Side-chain substitutions in a minibinder designed against Ycf54

The target is Ycf54 from Bangiopsis subsimplex, possibly a single domain of the full protein. Its site consists mainly of short helical segments and neighbouring loops, approached by an 88-residue helical minibinder.

Target sequence: MFMKMYYILASKQFLLQEEPVEEILRERLNYYKDNNLSIDFWLVQNLNLLQTPELLQSAYNLVKDPAIIISTNIHFIDWLKLRLQYVKTGSLNSVDPSILKELNSK

Starting binder sequence: HSEEEEKEELEELKKRYLSRLFEEYMKAIDESLKELEVSPELKERFKKEFERLKKEVEETKKKGSLEDFKRVYEELAELLVKVLKAKQ

A model of the two together, with the target as the first chain:
């Protein structure tokens, strides 16, 4: 089922190399796994996986080497925005979350 | 309907979806190339690659397998990123 999703946009350097961001995401994933919750957020480094070329155009206009954190949970995204100064936010009207699961599987 | 007929119908639906993505990506590449301010040599390389891919899209729509559709999609997506990165 396609869902509206919310995202935080920033450079890959900011999202992947900042200790607080990586730690925050890891801790939330562990909580989800420990409580058998369905994953509802994803770190997307290859924005082509979202199959939304307009997002690619806008993201590359706003930041260098972009990546996003995307979620169906607006409260998680709002909370992250408060923690992560200098990030852009937005939404996508129709995303299939099943496409994103391959990104986060290990 | 047999399982084979259902599989063929699903494959055709995926091809139709990918055909729509082809059109969306080609529009985005065309728009991004018009805005691109790089050396004439680099811009011409991007334009040649885009023209080649447009021909592959047409051939794939006519005779392509689902795997051909997926490959052409990936090539279009990669070209768009290359053009957008060059703009930065």
């Amino acid at each position: 089922m396609f869902m509206k999703m919310y995202y935080i946009l920033a450079s890959k350097q900011f999202l992947l190399q900042e200790e607080p961001v990586e730690e925050i995401l890891r801790e939330r994933l562990n909580y989800y796994k420990d409580n058998n919750l369905s994953i509802d957020f994803w770190l997307v480094q290859n924005l082509n996986l979202l199959q939304t070329p307009e997002l690619l155009q806008s993201a590359y206009n706003l930041v260098k080497d972009p990546a996003i954190i995307i979620s169906t949970n607006i409260h998680f995204i709002d909370w992250l925005k408060l923690r992560l100064q200098y990030v852009k936010t937005g939404s996508l009207n129709s995303v299939d979350p099943s496409i994103l699961k391959e990104l986060n599987s290990k | 309907h047999s399982e084979e007929e259902e599989k063929e119908e699903l494959e055709e639906l995926k091809k139709r979806y990918l055909s729509r993505l082809f059109e969306e990506y080609m529009k985005a590449i065309d728009e991004s190339l018009k805005e691109l301010e790089v050396s004439p040599e680099l811009k011409e390389r991007f334009k040649k690659e885009f023209e080649r891919l447009k021909k592959e899209v047409e051939e794939t729509k006519k005779k392509g397998s689902l795997e051909d559709f997926k490959r052409v999609y990936e090539e279009l997506a990669e070209l768009l990123v290359k053009v957008l990165k060059a703009k930065q």

All structures and effects on binding described here come from computation, not experiment. At the start, binder helix 1 lies along target Q51, P53, L56 and Q57, while helix 3 runs from target N48 past L56 to Y60. Each mutant is compared with the parent, the best design up to that point, and its substitutions are discarded unless stated otherwise.

1. For L21F/V81F, the predicted binding outcome relative to the parent is a large loss. In the parent, L21 rests against target Q51, and V81 grazes target N48, L56 and Y60. The mutant cannot be placed reliably on the target. The aromatic rings may crowd the interface, but neither can be blamed individually.

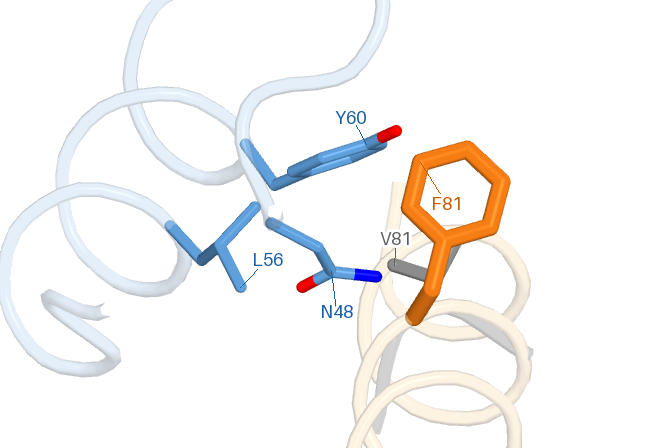
V81F superimposed on the parent's pose, with the old side chain in gray, the new one in orange, and target N48, L56 and Y60 in blue. The close-ups each come from a single predicted structure, whose polar contacts are dashed; the description keeps to bonds found in a majority of the models.

2. In terms of predicted binding, A28L is a step backward. Alanine sits against target Q57 and hydrogen-bonds to it through the backbone, whereas leucine meets target P53 instead. Hydrogen bonds from binder Y17 and E31 to target Q51 and Q57 also disappear, suggesting that leucine's shape displaces helix 1.

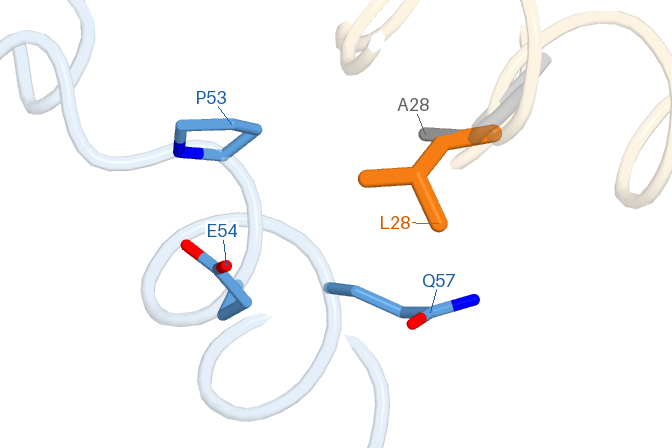
A28L beside target P53, E54 and Q57.

3. Once L21N/Q88N is introduced, the modelled interaction weakens sharply, and no dependable binding mode emerges. Asparagine replaces a nonpolar contact with target Q51 and shortens binder residue 88, which had hydrogen-bonded to the backbone of target Y60 and V63. Either change could be responsible.

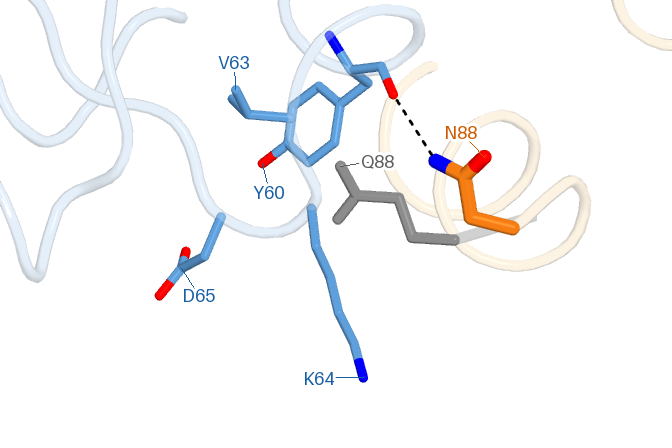
Q88N with target Y60, V63, K64 and D65.

4. The computed outcome for L10E/Y73N is a gain in binding, and this mutant becomes the parent. Binder position 10 has no persistent target contact before or after, and N73 gives up the tyrosine's hydrogen bond to the backbone of target N48. Binder L21 shifts from target Q51 to P53, while Y25 picks up target Q51. These rearrangements do not clearly explain the gain.

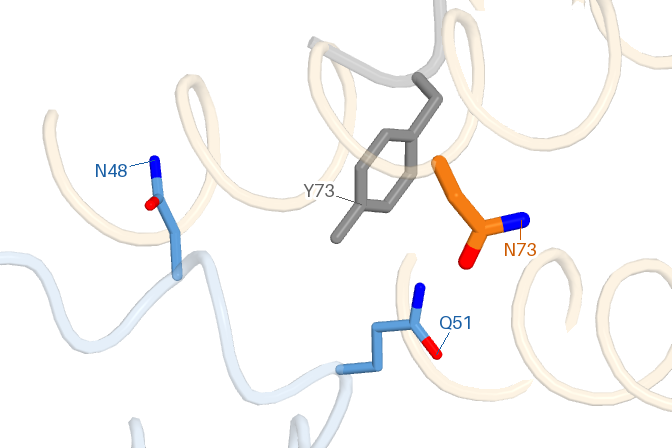
Y73N shown with target N48 and Q51.

5. For predicted binding, L18F/L21M is a step back from the new parent. F18 only brushes target Q51 and D96, and M21 keeps leucine's contact with target P53. Binder Y25 even gains a hydrogen bond to the backbone of target T52, so the contacts offer no evident cause.

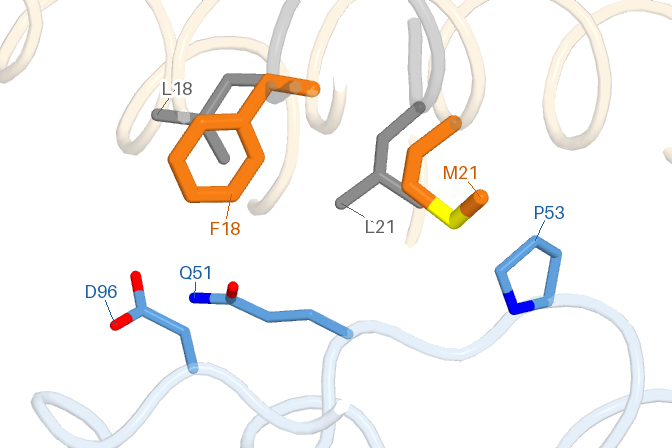
L18F and L21M with target Q51, P53 and D96.

6. With E24Q/E74R/K87L in place, the modelled interaction persists essentially unaltered. Q24 lies against target P53 as the glutamate did. R74 removes a negative charge near target E102 but forms no lasting contact, and L87 loses only a glancing touch on target N61.

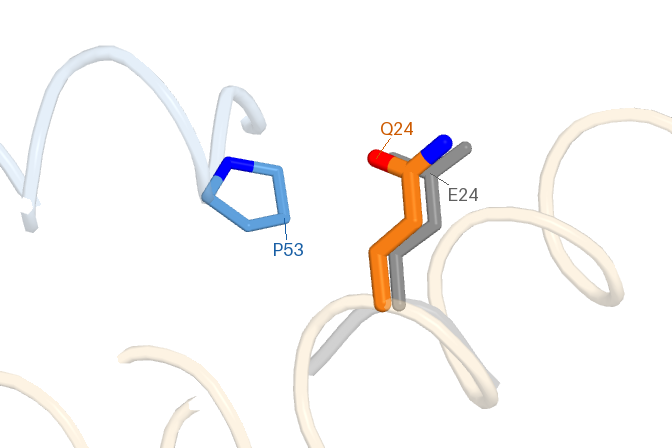
E24Q next to target P53.

7. The predicted outcome for A28Y/S32H/L84R is a large loss of binding, with no credible complex. In the parent, A28 and S32 face target Q57, and L84 lies against target L56 and Y60. Placing a charge on that hydrophobic surface is a plausible cause, although the added bulk on helix 1 may contribute.

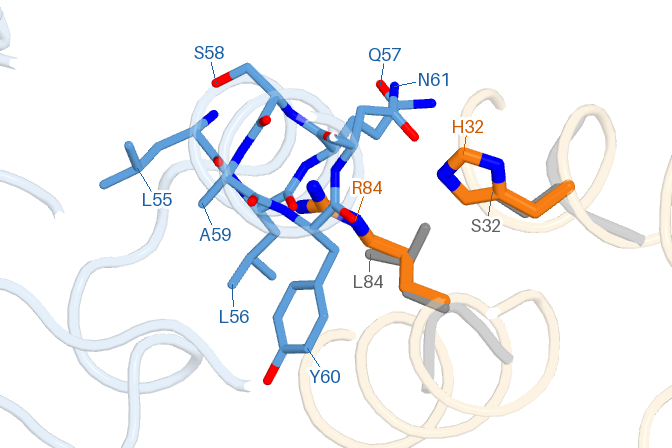
L84R and S32H overlaid on the parent's pose, alongside target L55 through N61.

8. In modelled binding, A28P falls behind the parent. Proline preserves alanine's contact with target Q57, and binder L21 regains target Q51. The cost probably lies in helix 1 itself, since proline lacks the amide hydrogen needed for regular helical bonding.

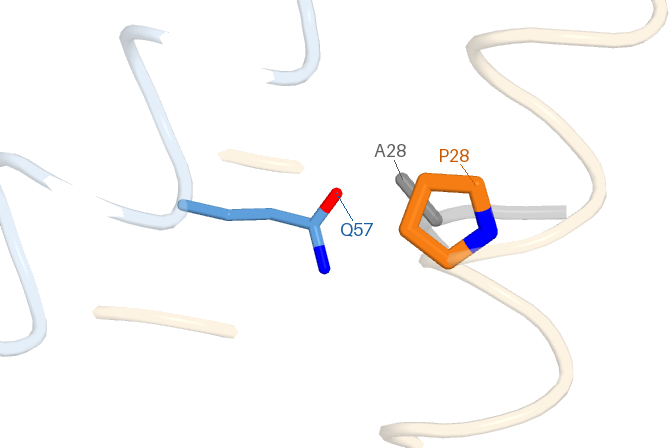
A28P beside target Q57.

9. When L80N/K87L is introduced, the predicted interaction weakens greatly and the binder's placement becomes uncertain. L80 had covered target P53 and L56, a nonpolar surface poorly suited to asparagine. Because K87L was tolerated in mutant 6, L80N is the likelier cause.

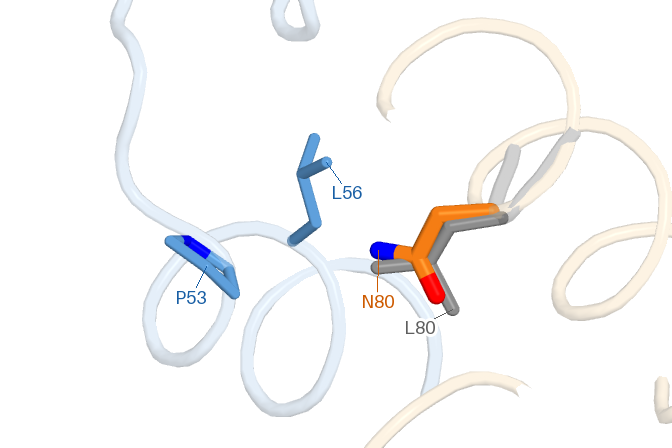
L80N superimposed on the parent's pose, with target P53 and L56.

10. For L18Y, the expected binding outcome is a gain, and the substitution is carried forward. Leucine scarcely reached target Q51, whereas tyrosine lies against target D96 and hydrogen-bonds to it. Binder K14 also forms a salt bridge with that aspartate, and Y17 recovers its hydrogen bond to target Q51. Phenylalanine in mutant 5 made no comparable link, which points to the hydroxyl group, although that mutant also carried L21M.

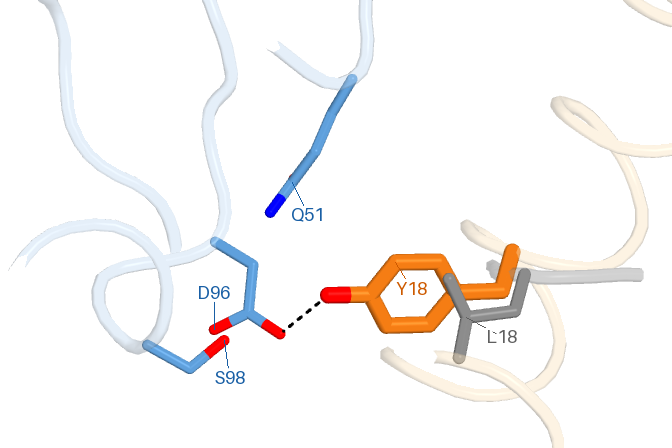
L18Y with target Q51, D96 and S98.

11. In terms of computed binding, L13E/S32Q is neither a gain nor a loss. E13 makes fuller contact with target F2 than leucine did, without evident benefit. Q32, like the serine before it, only skims target Q57.

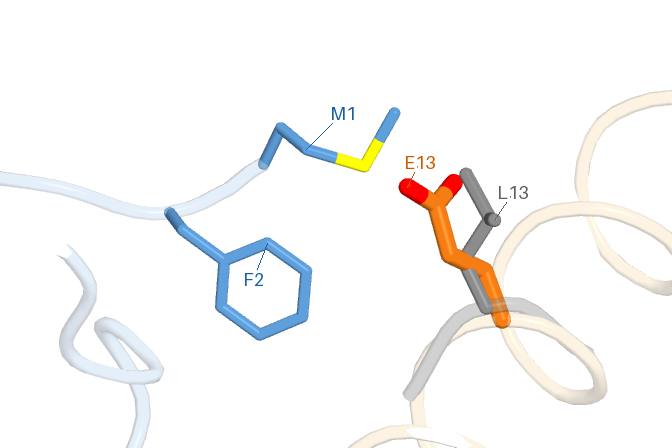
L13E near target M1 and F2.

12. After L13E/K14M/A28I is introduced, the predicted interaction stays about the same. E13 again meets target F2, and I28 adds target P53 to alanine's contact with Q57. M14 still lies against target F2 and D96 but cannot form a salt bridge. Binder K70 now pairs with that aspartate, which may compensate.

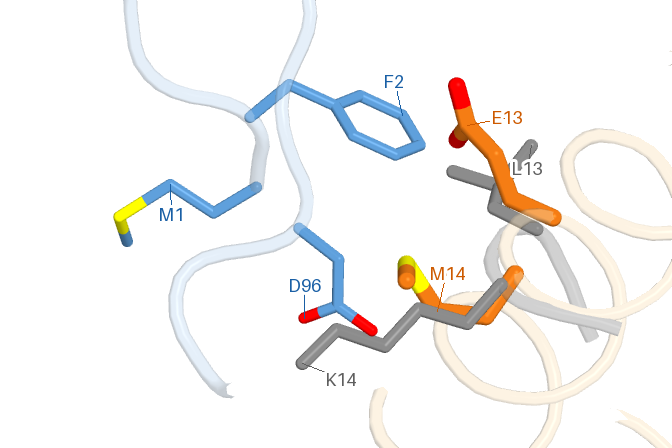
K14M and L13E with target M1, F2 and D96.

13. The modelled outcome for E78Q/L84R is a large loss of binding. The parent's E78 touches target N48, and its L84 sits among target L56, Q57 and Y60, but the mutant has no trustworthy bound structure. L84R recurs from mutant 7 with the same result, implicating the arginine without isolating it.

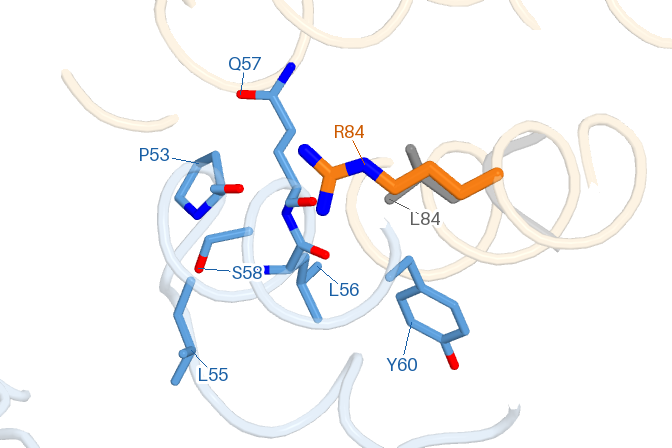
L84R overlaid on the parent's pose, with target residues including P53, L56, Q57 and Y60.

14. For predicted binding, V81I/K85L/Q88T is a long step backward. I81 and L85 keep their predecessors' partners, but T88 loses the hydrogen bonds to the backbone of target Y60 and V63. Threonine is probably too short to reach, as asparagine may have been in mutant 3. Binder E78 and L84 also slip off target N48 and L56, respectively, so altered packing may share the blame.

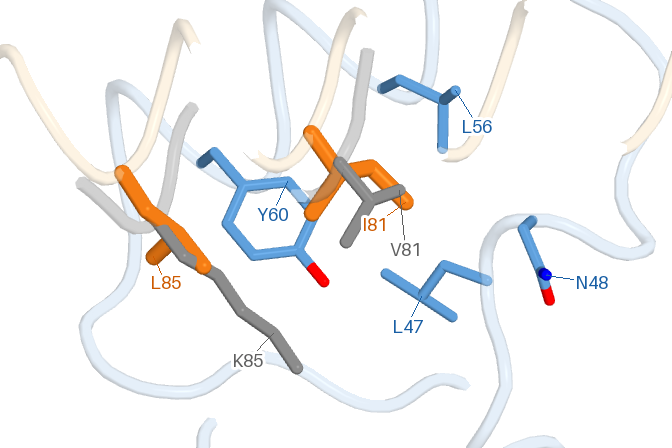
V81I and K85L with target L47, N48, L56 and Y60.

15. With Y25W/K70N introduced, the computed interaction weakens markedly. Tryptophan extends tyrosine's contact with target P53 to Q51 and L56, while N70 loses lysine's hydrogen bond to target S98. Binder K14 also loses its salt bridge to target D96. The broader packing apparently cannot offset the missing polar links, though the two substitutions cannot be separated.

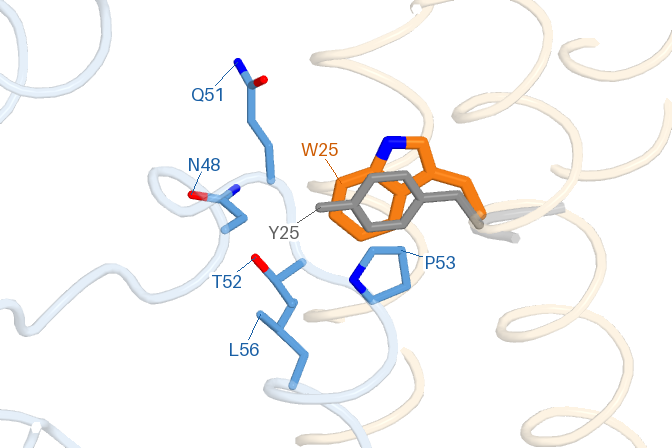
Y25W with target N48, Q51, T52, P53 and L56.

16. The expected binding outcome for K14E/Y18L/V81M is a heavy loss. M81 retains valine's contacts with target N48, L56 and Y60, but E14 and L18 both disengage from the target. Losing the salt bridge and hydrogen bond to target D96 is the most direct explanation, although a cost from the larger methionine is not excluded.

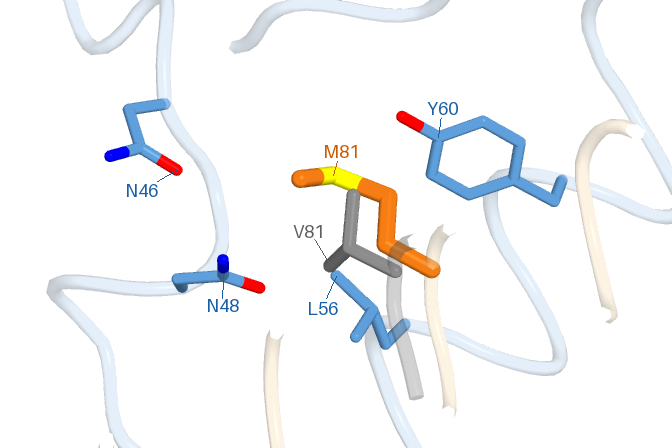
V81M with target N46, N48, L56 and Y60.

17. In terms of modelled binding, A77M/L80Q/L84M is a major setback, leaving no well-defined complex. Methionine enlarges the small residue facing target N48, while both leucines against target L56 are replaced. The polar residue at binder position 80 echoes mutant 9, but any of the three substitutions could contribute.

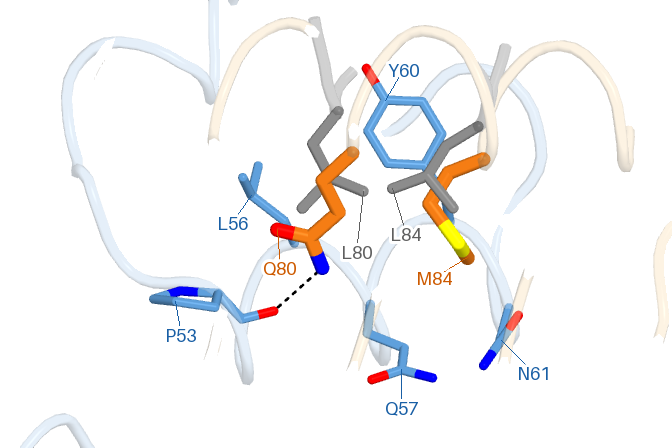
L84M and L80Q with target P53, L56, Q57, Y60 and N61.

18. Once E24S/A28I/E74Q is introduced, the predicted interaction strengthens, and all three substitutions pass into the parent. S24 stays against target P53 and hydrogen-bonds to target E54, which glutamate may have repelled. I28 spans target P53, E54 and Q57, keeping the Q57 contact that leucine lost in mutant 2. Q74 hydrogen-bonds to the backbone of target N48, where E74 had no stable contact. A28I also appeared in the neutral mutant 12, so the credit stays with the combination.

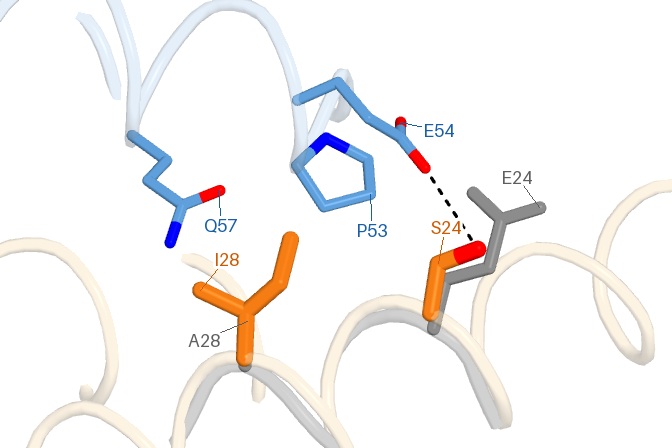
A28I and E24S with target P53, E54 and Q57.

19. For K14E, the computed outcome against the updated parent is a large loss of binding. Lysine lay against target F2 and formed a salt bridge with target D96, whereas glutamate puts a like charge beside that aspartate. Binder Y18 loses its packing there, and Q74 its hydrogen bond to target N48. Since uncharged methionine was tolerated in mutant 12, repulsion and lost packing probably matter beyond the missing salt bridge.

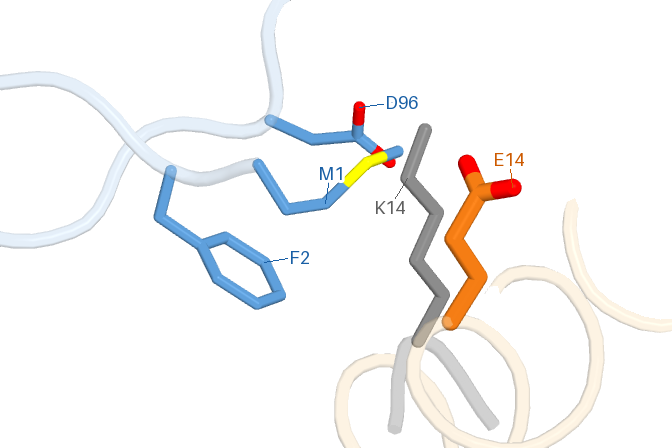
K14E with target M1, F2 and D96.

The best design overall is mutant 18, which carries L10E/L18Y/E24S/A28I/Y73N/E74Q. Its interface is modelled with confidence, and it is predicted to bind far better than the starting design.

Final binder sequence: HSEEEEKEEEEELKKRYYSRLFESYMKIIDESLKELEVSPELKERFKKEFERLKKEVEETKKKGSLEDFKRVNQELAELLVKVLKAKQ

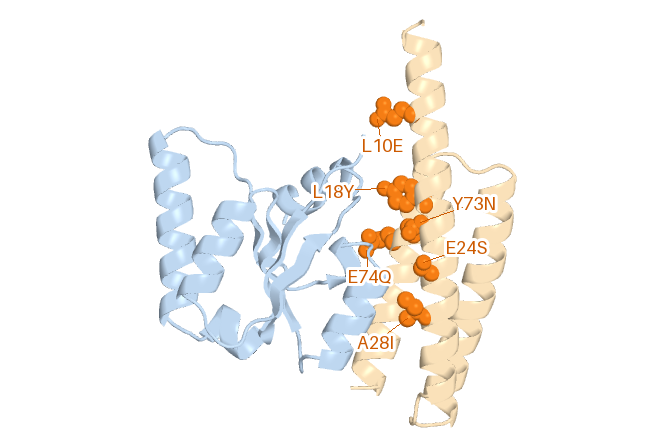
The final complex, with the target in pale blue, the binder in pale orange, and side chains that differ from the start as orange spheres.

Against Ycf54, the predictions favor a hydrophobic centre flanked by polar anchors. Binder L80, V81 and L84 together cover target P53, L56 and Y60, and medium-sized aliphatic side chains appear to suit these positions. On helix 1, binder L21, Y25 and I28 gather around target P53.

At one end of the site, target D96 favors a positive charge at binder position 14 and a hydrogen-bonding aromatic at 18, both preferences supported by single substitutions. At the other, binder Q88 is long enough to reach the backbone of target Y60, V63 and D65. Between them, a small hydroxyl side chain at binder position 24 suits target E54, and an amide at 74 suits the backbone of target N48. The evidence for positions 24, 74 and 88, as for the centre, comes from combined substitutions.

The predictions argue directly against glutamate at binder position 14 and against leucine or proline at 28. Less directly, they disfavor polar or charged residues at 80 and 84, a shorter side chain at 88, and extra bulk at 21, 25, 77 or 81.